Designing a minibinder for a bacterial DUF5666 domain-containing protein

Target sequence: MRRALAIASALILPSAAFAHHSAIRFDLTIRDNRVSGIVKEWEPANPHTKIVLEITDEKGTRDVEFEGHSRNNYYRGGWRDGMVKVGDKITLIAAPTRDGSDGGYALGVITADGTRF

Starting binder: QRRRRRRRRQQIQQQIRQQLQQIQQLIQQLQQQYQQLQENGNSEAYEEYFQLYEQIDELIDQVQEQLIENNIPELLEEYEELVYEFDQFRPI

Here is the predicted structure of the unmutated complex.
């Protein structure tokens, strides 16, 4: 028989190119940067969650978009529907962008009541 | 054939077991990288660690989808044990 099963390669390899994009844009060596703001958008999704916070600092008040872990990853970290709502004040543990622009990667989320996922 | 459905399910189950073994090996690599980062971490090493972490995380999602789509509860405990071990390495 010559029906060799070449199935291992398709099932073994994750989407390395997509994961590589996230790691390239953000400085992951900075793991203690905290950014607080008012939730404008919370869109849990795979492979990455979209988070928009209204942030007020020396530059004024503006909406800033963050990329986060996947919906499934946050769920395993303790997130449940309803924990993050538009209007909540939350804090992100956010790896900043490498170029210093607004944004970051939300390695963790701290809700207003102190729950962390 | 009436046994075709059973053989296909067994074949899918065996493929998922192979994926779980691969995930376990990748988690061992992740643990080694994590230990090295605690002593001499640098930007390139953290990038490699995060890339490996995200690769494992995506593979875990693929396995979960297959377990649900094919209704293979026999592998859930093994899957959950691996995910629990992996989640110790979340990069926060």
């Amino acid at each position: 028989m010559r029906r060799a099963l070449a199935i291992a390669s398709a099932l073994i390899l994750p989407s390395a190119a997509f994961a590589h994009h996230s790691a390239i844009r953000f400085d992951l060596t900075i793991r203690d940067n905290r950014v607080s703001g008012i939730v404008k958008e919370w869109e849990p999704a795979n492979p990455h969650t979209k988070i928009v916070l209204e942030i007020t600092d020396e530059k004024g008040t503006r909406d800033v978009e963050f990329e986060g872990h996947s919906r499934n990853n946050y769920y395993r970290g303790g997130w449940r529907d309803g924990m993050v709502k538009v209007g909540d004040k939350i804090t992100l543990i956010a790896a900043p962008t490498r170029d210093g622009s607004d944004g970051g990667y939300a390695l963790g989320v701290i809700t207003a009541d102190g729950t962390r996922f | 054939q009436r046994r075709r459905r059973r053989r296909r399910r067994q074949q899918i189950q065996q493929q998922i077991r192979q994926q779980l073994q691969q995930i376990q090996q990748l988690i061992q690599q992740l643990q080694q990288q994590y230990q090295q980062l605690q002593e001499n971490g640098n930007s390139e090493a953290y990038e490699e660690y995060f890339q490996l972490y995200e690769q494992i995380d995506e593979l875990i999602d693929q396995v979960q989808e297959q377990l649900i789509e094919n209704n293979i509860p026999e592998l859930l405990e093994e899957y959950e044990e691996l995910v629990y071990e992996f989640d110790q390495f979340r990069p926060i």

All structures and binding outcomes here are computed predictions, with no experiment behind them.

Q: What's the predicted binding verdict on S43Q/Q51E? In the binder's second helix, S43 grazes target T29, and Q51 grazes target H20 and A23.

A: Favorable: stronger binding. Q43 hydrogen-bonds to the target backbone at F26 and L28 and rests against D27 and R98, while E51 settles on target A23. Glutamine's longer reach probably helps. This variant becomes the baseline, the design to beat.

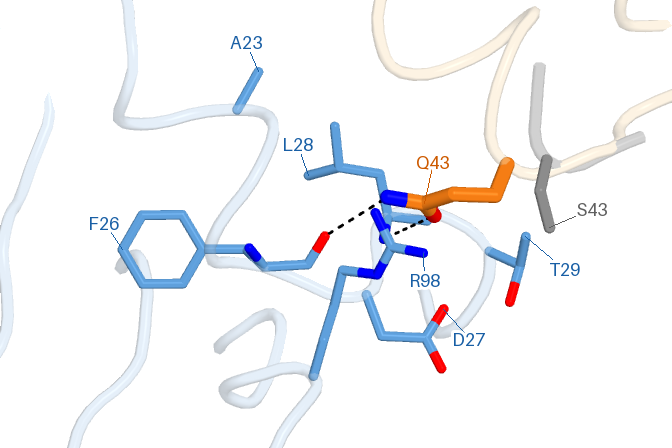
S43Q near target F26, D27, L28 and R98, with the old side chain gray, the new one orange and target residues blue. Dashes in these pictures mark polar contacts in a single prediction; the text goes by what most predictions agree on, which may be fewer bonds.

Q: Is the predicted interaction reinforced by Y46K/F50Y/E58P? In helix 2, Y46 covers target L28, T29 and R31, F50 covers target A23, L28 and Y105, and E58 has no regular partner.

A: No, likely undermined. The binder shifts: K46 keeps only target T29, Y50 leaves target A23 and Y105, and P58 meets target S15. Lost aromatic packing and a helix-straining proline are plausible causes.

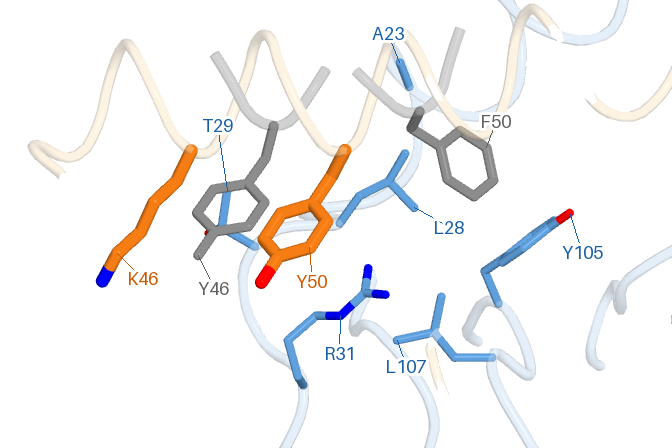
F50Y and Y46K near target L28, T29, R31 and Y105.

Q: Is Q55E/D57K/D87N predicted to improve on the baseline? In helix 2, Q55 touches target P14, and D57 hydrogen-bonds to target S70 and N73. Both D57 and helix 3's D87 form salt bridges with target R76.

A: No, a large step backward, with no reliable placement on the target. The likely trouble is that R76 loses both acidic partners and faces a positive lysine.

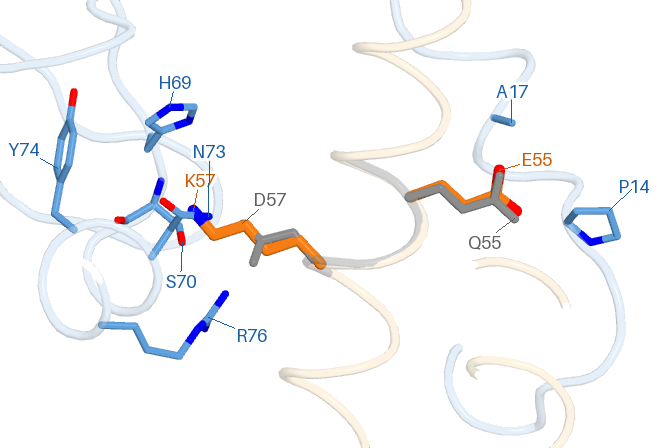
D57K and Q55E laid onto the baseline's pose, near target P14, S70, N73 and R76.

Q: Does E47D/E54G/R90F reduce predicted binding? In helix 2, E47 touches target A23 and pairs with target R98, and E54 hydrogen-bonds to target H48 and Y105. R90, in the tail loop, hydrogen-bonds to target N73.

A: Yes, sharply, and the binder finds no convincing position. Glycine and phenylalanine cannot make those side-chain hydrogen bonds, but the blame cannot be divided.

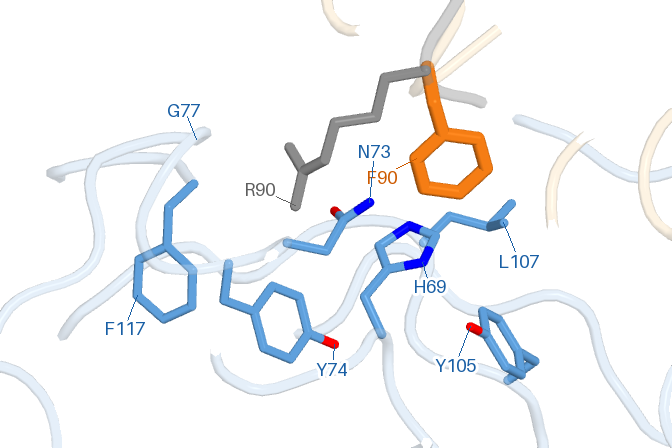
R90F laid onto the baseline's pose, near target H69, N73 and Y74.

Q: What's the predicted verdict on F86H/D87S/R90K? In helix 3, F86 brushes target R76 and D87 pairs with it, while R90 bonds to target N73.

A: Unfavorable: weaker binding. The pose moves, and H86 and S87 lose contact. K90 keeps the bond to N73 and touches target H69, so the missing salt bridge is a likely culprit.

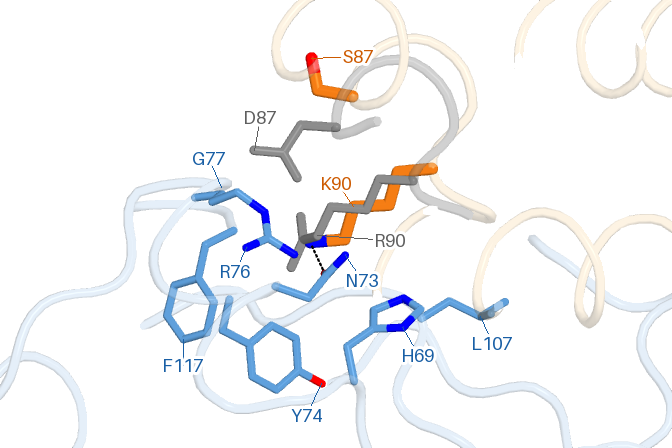
R90K and D87S near target H69, N73 and R76.

Q: Is E54Q/R90L expected to reinforce the interaction? Binder E54 bonds to target H48 and Y105, and R90 to target N73.

A: No, likely undermined. In a shifted pose, Q54 retains only the Y105 bond and L90 disengages. Leucine has no polar group to offer N73, which may contribute.

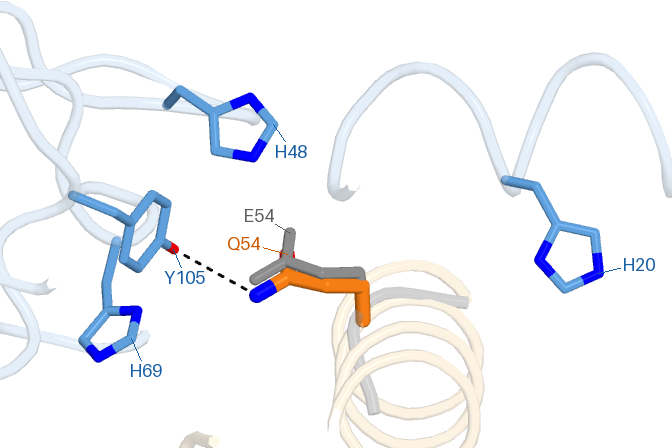
E54Q near target H48 and Y105.

Q: Is R9H/E47A/D61N a predicted improvement? R9, in helix 1, has no regular partner. In helix 2, E47 touches target A23 and pairs with target R98, and D61 bonds to target N72.

A: Yes, an improvement, and the new baseline. H9 stays free and A47 grazes target A23 and L28, so the R98 salt bridge appears dispensable. N61 bonds to both target S70 and N72, and binder Q64 gains a bond to N72. An amide, which both donates and accepts hydrogen bonds, may suit this polar patch.

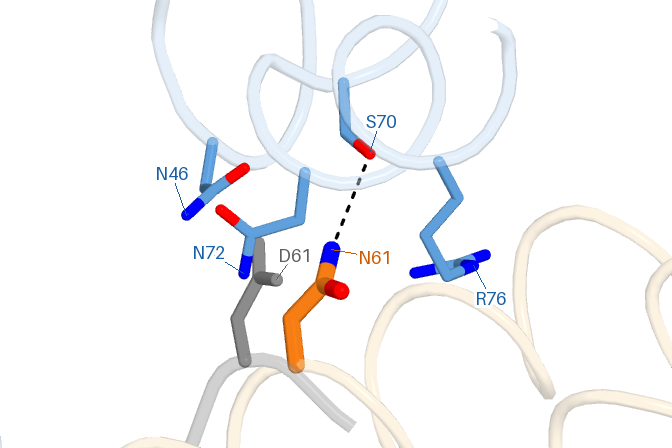
D61N near target S70, N72 and R76.

Q: Does Q15L/Q22E/R90M reduce predicted binding? In helix 1, Q15 skims target L11 and Q22 makes no lasting contact. R90 bonds to target N73.

A: Yes, it reduces it. L15 and E22 sit clear of the target, and M90 only brushes target R31. Methionine is long like arginine but lacks its hydrogen-bonding tip, which may matter.

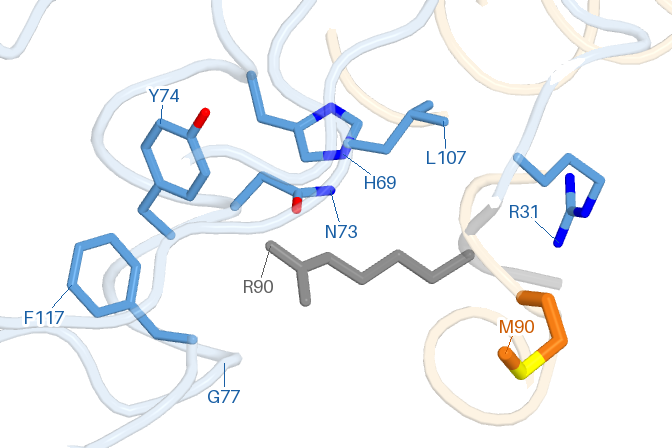
R90M near target R31, H69 and N73.

Q: What's the predicted verdict on N42T/N70F/I92Q? Loop residue N42 grazes target T29, N70 in helix 2 is free, and the terminal I92 lies against target L107 and R116.

A: Indifferent: no real change, so the baseline stays. T42 and F70 behave like their predecessors, and Q92 only skims target R31, L107 and R116. Isoleucine's packing seems to contribute little.

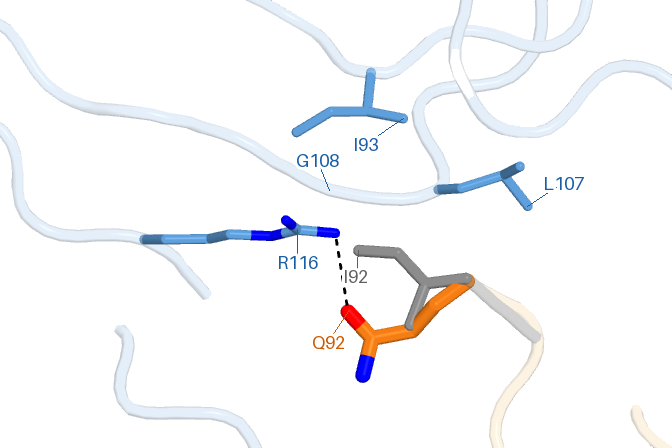
I92Q near target L107 and R116.

Q: Is the modelled interaction reinforced by F50Y/Y53F/Q62L? In helix 2, F50 covers target A23, L28 and Y105, Y53 bonds to target N73, and Q62 is free.

A: No, likely undermined. Y50 again leaves target A23, F53 only brushes target H69 and N73, and L62 stays free. Binder D57 also lets go of N73. The hydroxyl added at 50 may fit that largely nonpolar patch poorly, while the one removed at 53 costs a bond.

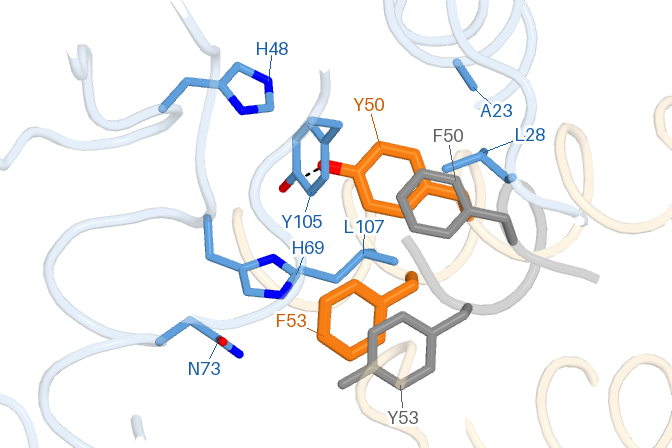
F50Y and Y53F near target A23, L28, N73 and Y105.

Q: Is Y53M/Q64M/E69I predicted to beat the baseline? Along helix 2, Y53 bonds to target N73, Q64 bonds to target N72, and E69 grazes target A6.

A: No, a large step backward. None of the new residues holds on, and binder E54 and N61 lose bonds to target Y105 and S70 respectively. Nonpolar chains without a ring seem to offer these target asparagines little.

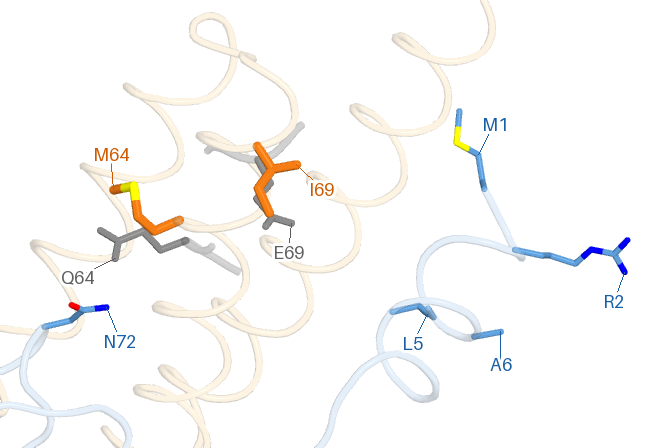
E69I and Q64M near target A6 and N72.

Q: Does Y53W/V83A reduce predicted binding? Y53 bonds to target N73, and V83 in helix 3 leans on target R76.

A: No, binding holds about level, and the baseline stays. The pose shifts, W53 lies against target H69 and N73, and A83 just reaches R76. The broad ring may offset hydrogen bonds lost at binder positions 53, 54 and 57.

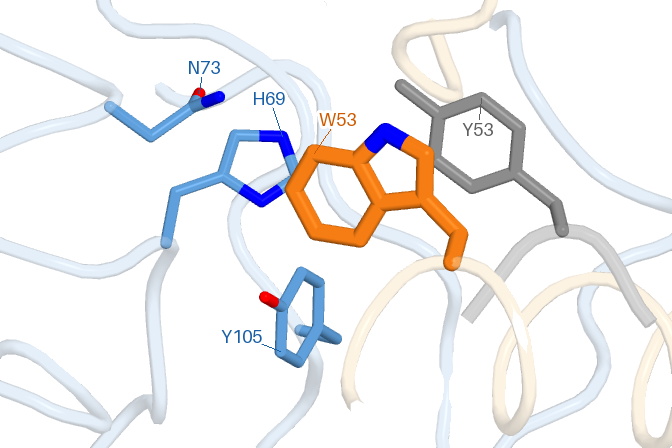
Y53W near target H69, N73 and Y105.

Q: What's the predicted verdict on Y46I/E54F/E65Y? In helix 2, Y46 covers target L28, T29 and R31, and E65 grazes target N46. E54 bonds to target H48 and Y105 but sits near the like-charged target E67.

A: Indifferent: no real change, and the baseline stays. In a shifted pose, I46 keeps target L28 and T29, Y65 is free, and F54 meets target A19, S22 and Y105. New packing and relief from repulsion may balance the lost bonds.

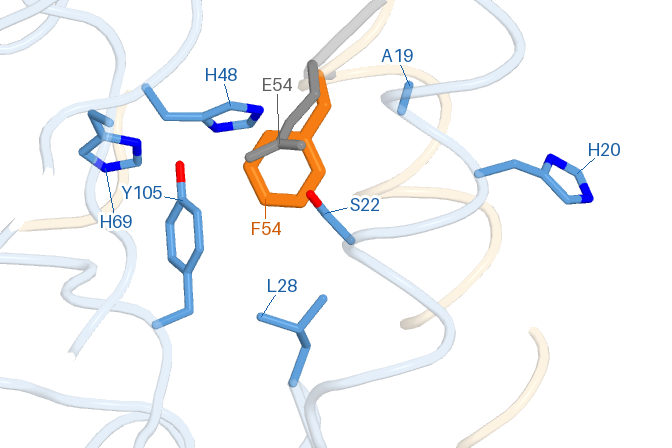
E54F near target A19, S22, H48 and Y105.

Q: Is Y53W/L59G/I92Q expected to reinforce the interaction? In helix 2, Y53 bonds to target N73 and L59 touches target L13. The terminal I92 rests on target L107 and R116.

A: Yes, likely reinforced, making this the baseline. The binder shifts, W53 lies on target H69 and N73, G59 makes no contact, and Q92's backbone bonds to target R31. Binder R90 also packs against N73, though Q43 and E54 lose some bonds. Y53W and I92Q each appeared in neutral variants, so the gain may come from L59G or from the combination.

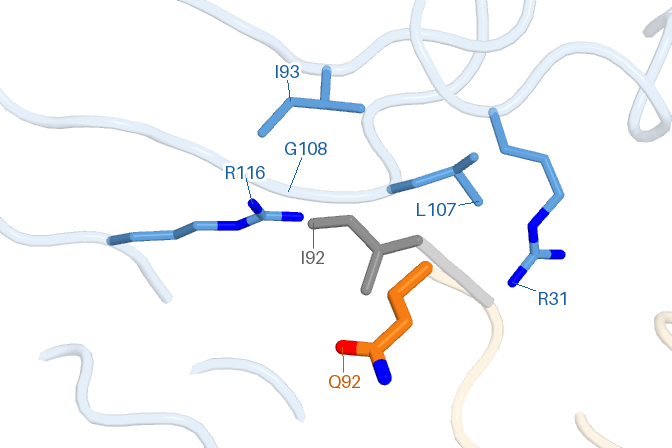
I92Q near target R31, L107 and R116.

Q: Is R8L/V63I/F86V a predicted improvement? R8 in helix 1 and V63 in helix 2 have no regular partners, and F86 in helix 3 brushes target R76.

A: No, a step backward. The new residues stay off the target, while binder N61 and D87 gain bonds to target R76 and N73 respectively. The contacts do not explain the decline.

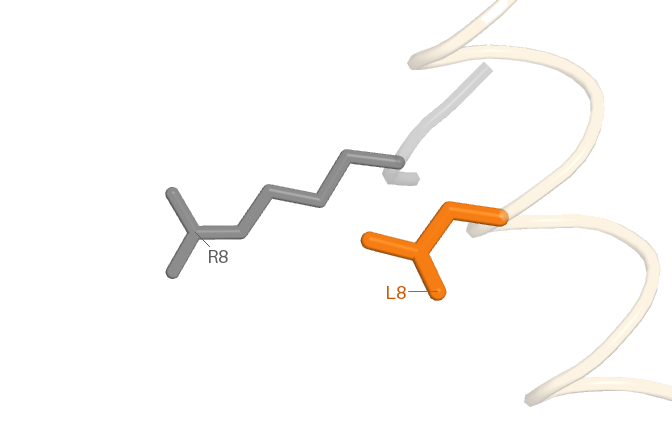
R8L, with no target residue close enough to draw.

Q: Does Q29F/E48I/R90N reduce predicted binding? Q29 in helix 1 and E48 in helix 2 are free, while R90 rests on target H69 and N73 and bonds to the latter.

A: Yes, it reduces it. The pose moves, and F29 and I48 find no partner. N90 keeps the bond but loses the packing, suggesting that arginine offers more than a hydrogen bond.

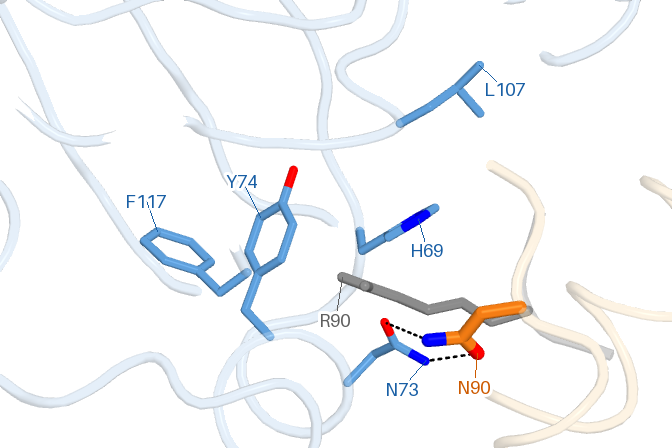
R90N near target H69 and N73.

Q: What's the predicted verdict on E51F/D57Y/Q64L? In helix 2, E51 touches target A19 and bonds to target H20, D57 bonds to target S70 and pairs with target R76, and Q64 bonds to target N72.

A: Unfavorable: much weaker binding, with no dependable pose. Bulky or greasy side chains replace polar anchors, and losing the acid at 57 is again a suspect.

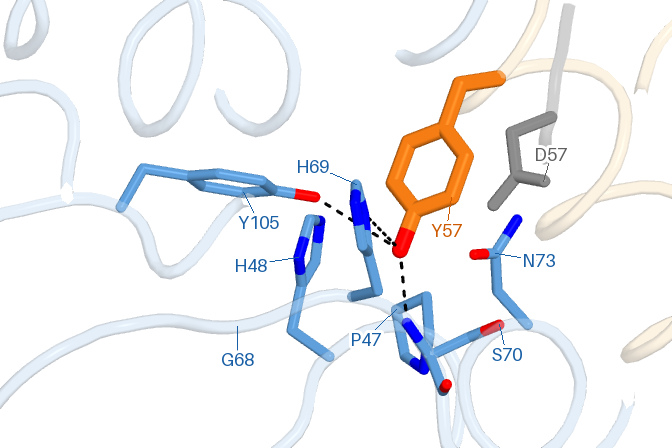
D57Y laid onto the baseline's pose, near target H69, S70 and N73.

Q: Is the predicted interaction reinforced by Q55R/E58R/G59N? In helix 2, Q55 skims target L13 and P14, E58 rests on target P14 and P47, and G59 is free.

A: No, likely undermined. The binder shifts, R55 and N59 make no lasting contact, and R58 keeps only P47. Losing the hold on P14 may contribute.

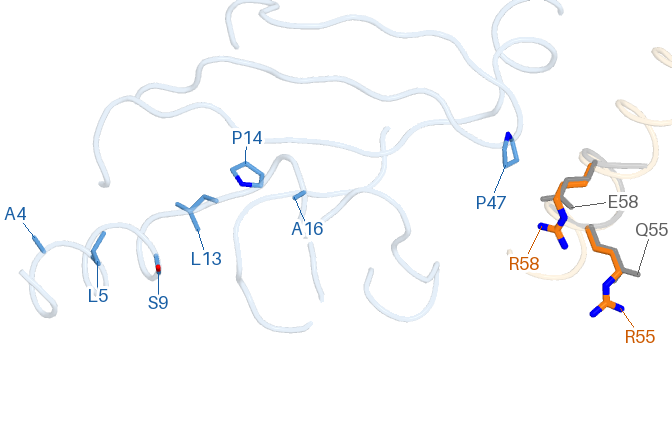
E58R and Q55R near target L13, P14 and P47.

The best design overall carries R9H/S43Q/E47A/Q51E/Y53W/L59G/D61N/I92Q. It is predicted to be far better than the start, with a confidently modelled interface.

Final binder: QRRRRRRRHQQIQQQIRQQLQQIQQLIQQLQQQYQQLQENGNQEAYAEYFELWEQIDEGINQVQEQLIENNIPELLEEYEELVYEFDQFRPQ

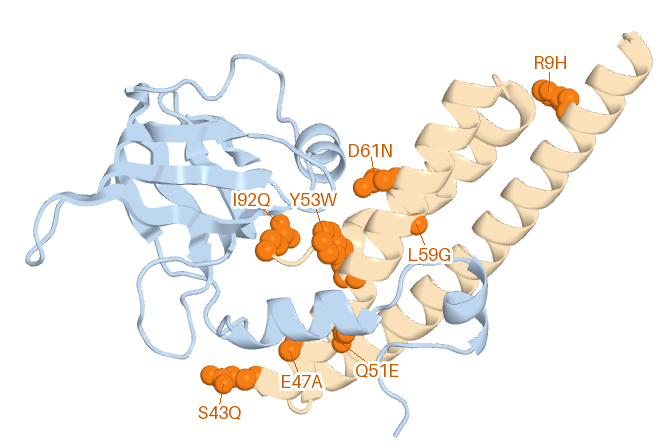
The final complex, with the target pale blue, the binder pale orange and the changed side chains as orange spheres.

Since replacements always came in groups, each preference is an inference. The predictions favor an interface carried by the binder's second helix, supported by helix 3 and the tail. They favor acids at binder positions 57 and 87 for target R76, amides at 61 and 64 for target N72, and arginine at 90 for target H69 and N73. Binder position 53 suits tryptophan or tyrosine beside target N73, and 50 suits phenylalanine against target A23, L28 and Y105.

Further along, the predictions favor binder Q43 reaching target D27 and R98, a small A47 by target A23, and E51 bonding to target H20. Binder position 46 accepts tyrosine or isoleucine over target L28, and 54 accepts glutamate or phenylalanine. They argue against removing the acids around target R76, replacing binder R90, adding a hydroxyl at binder position 50, or making Q64 nonpolar.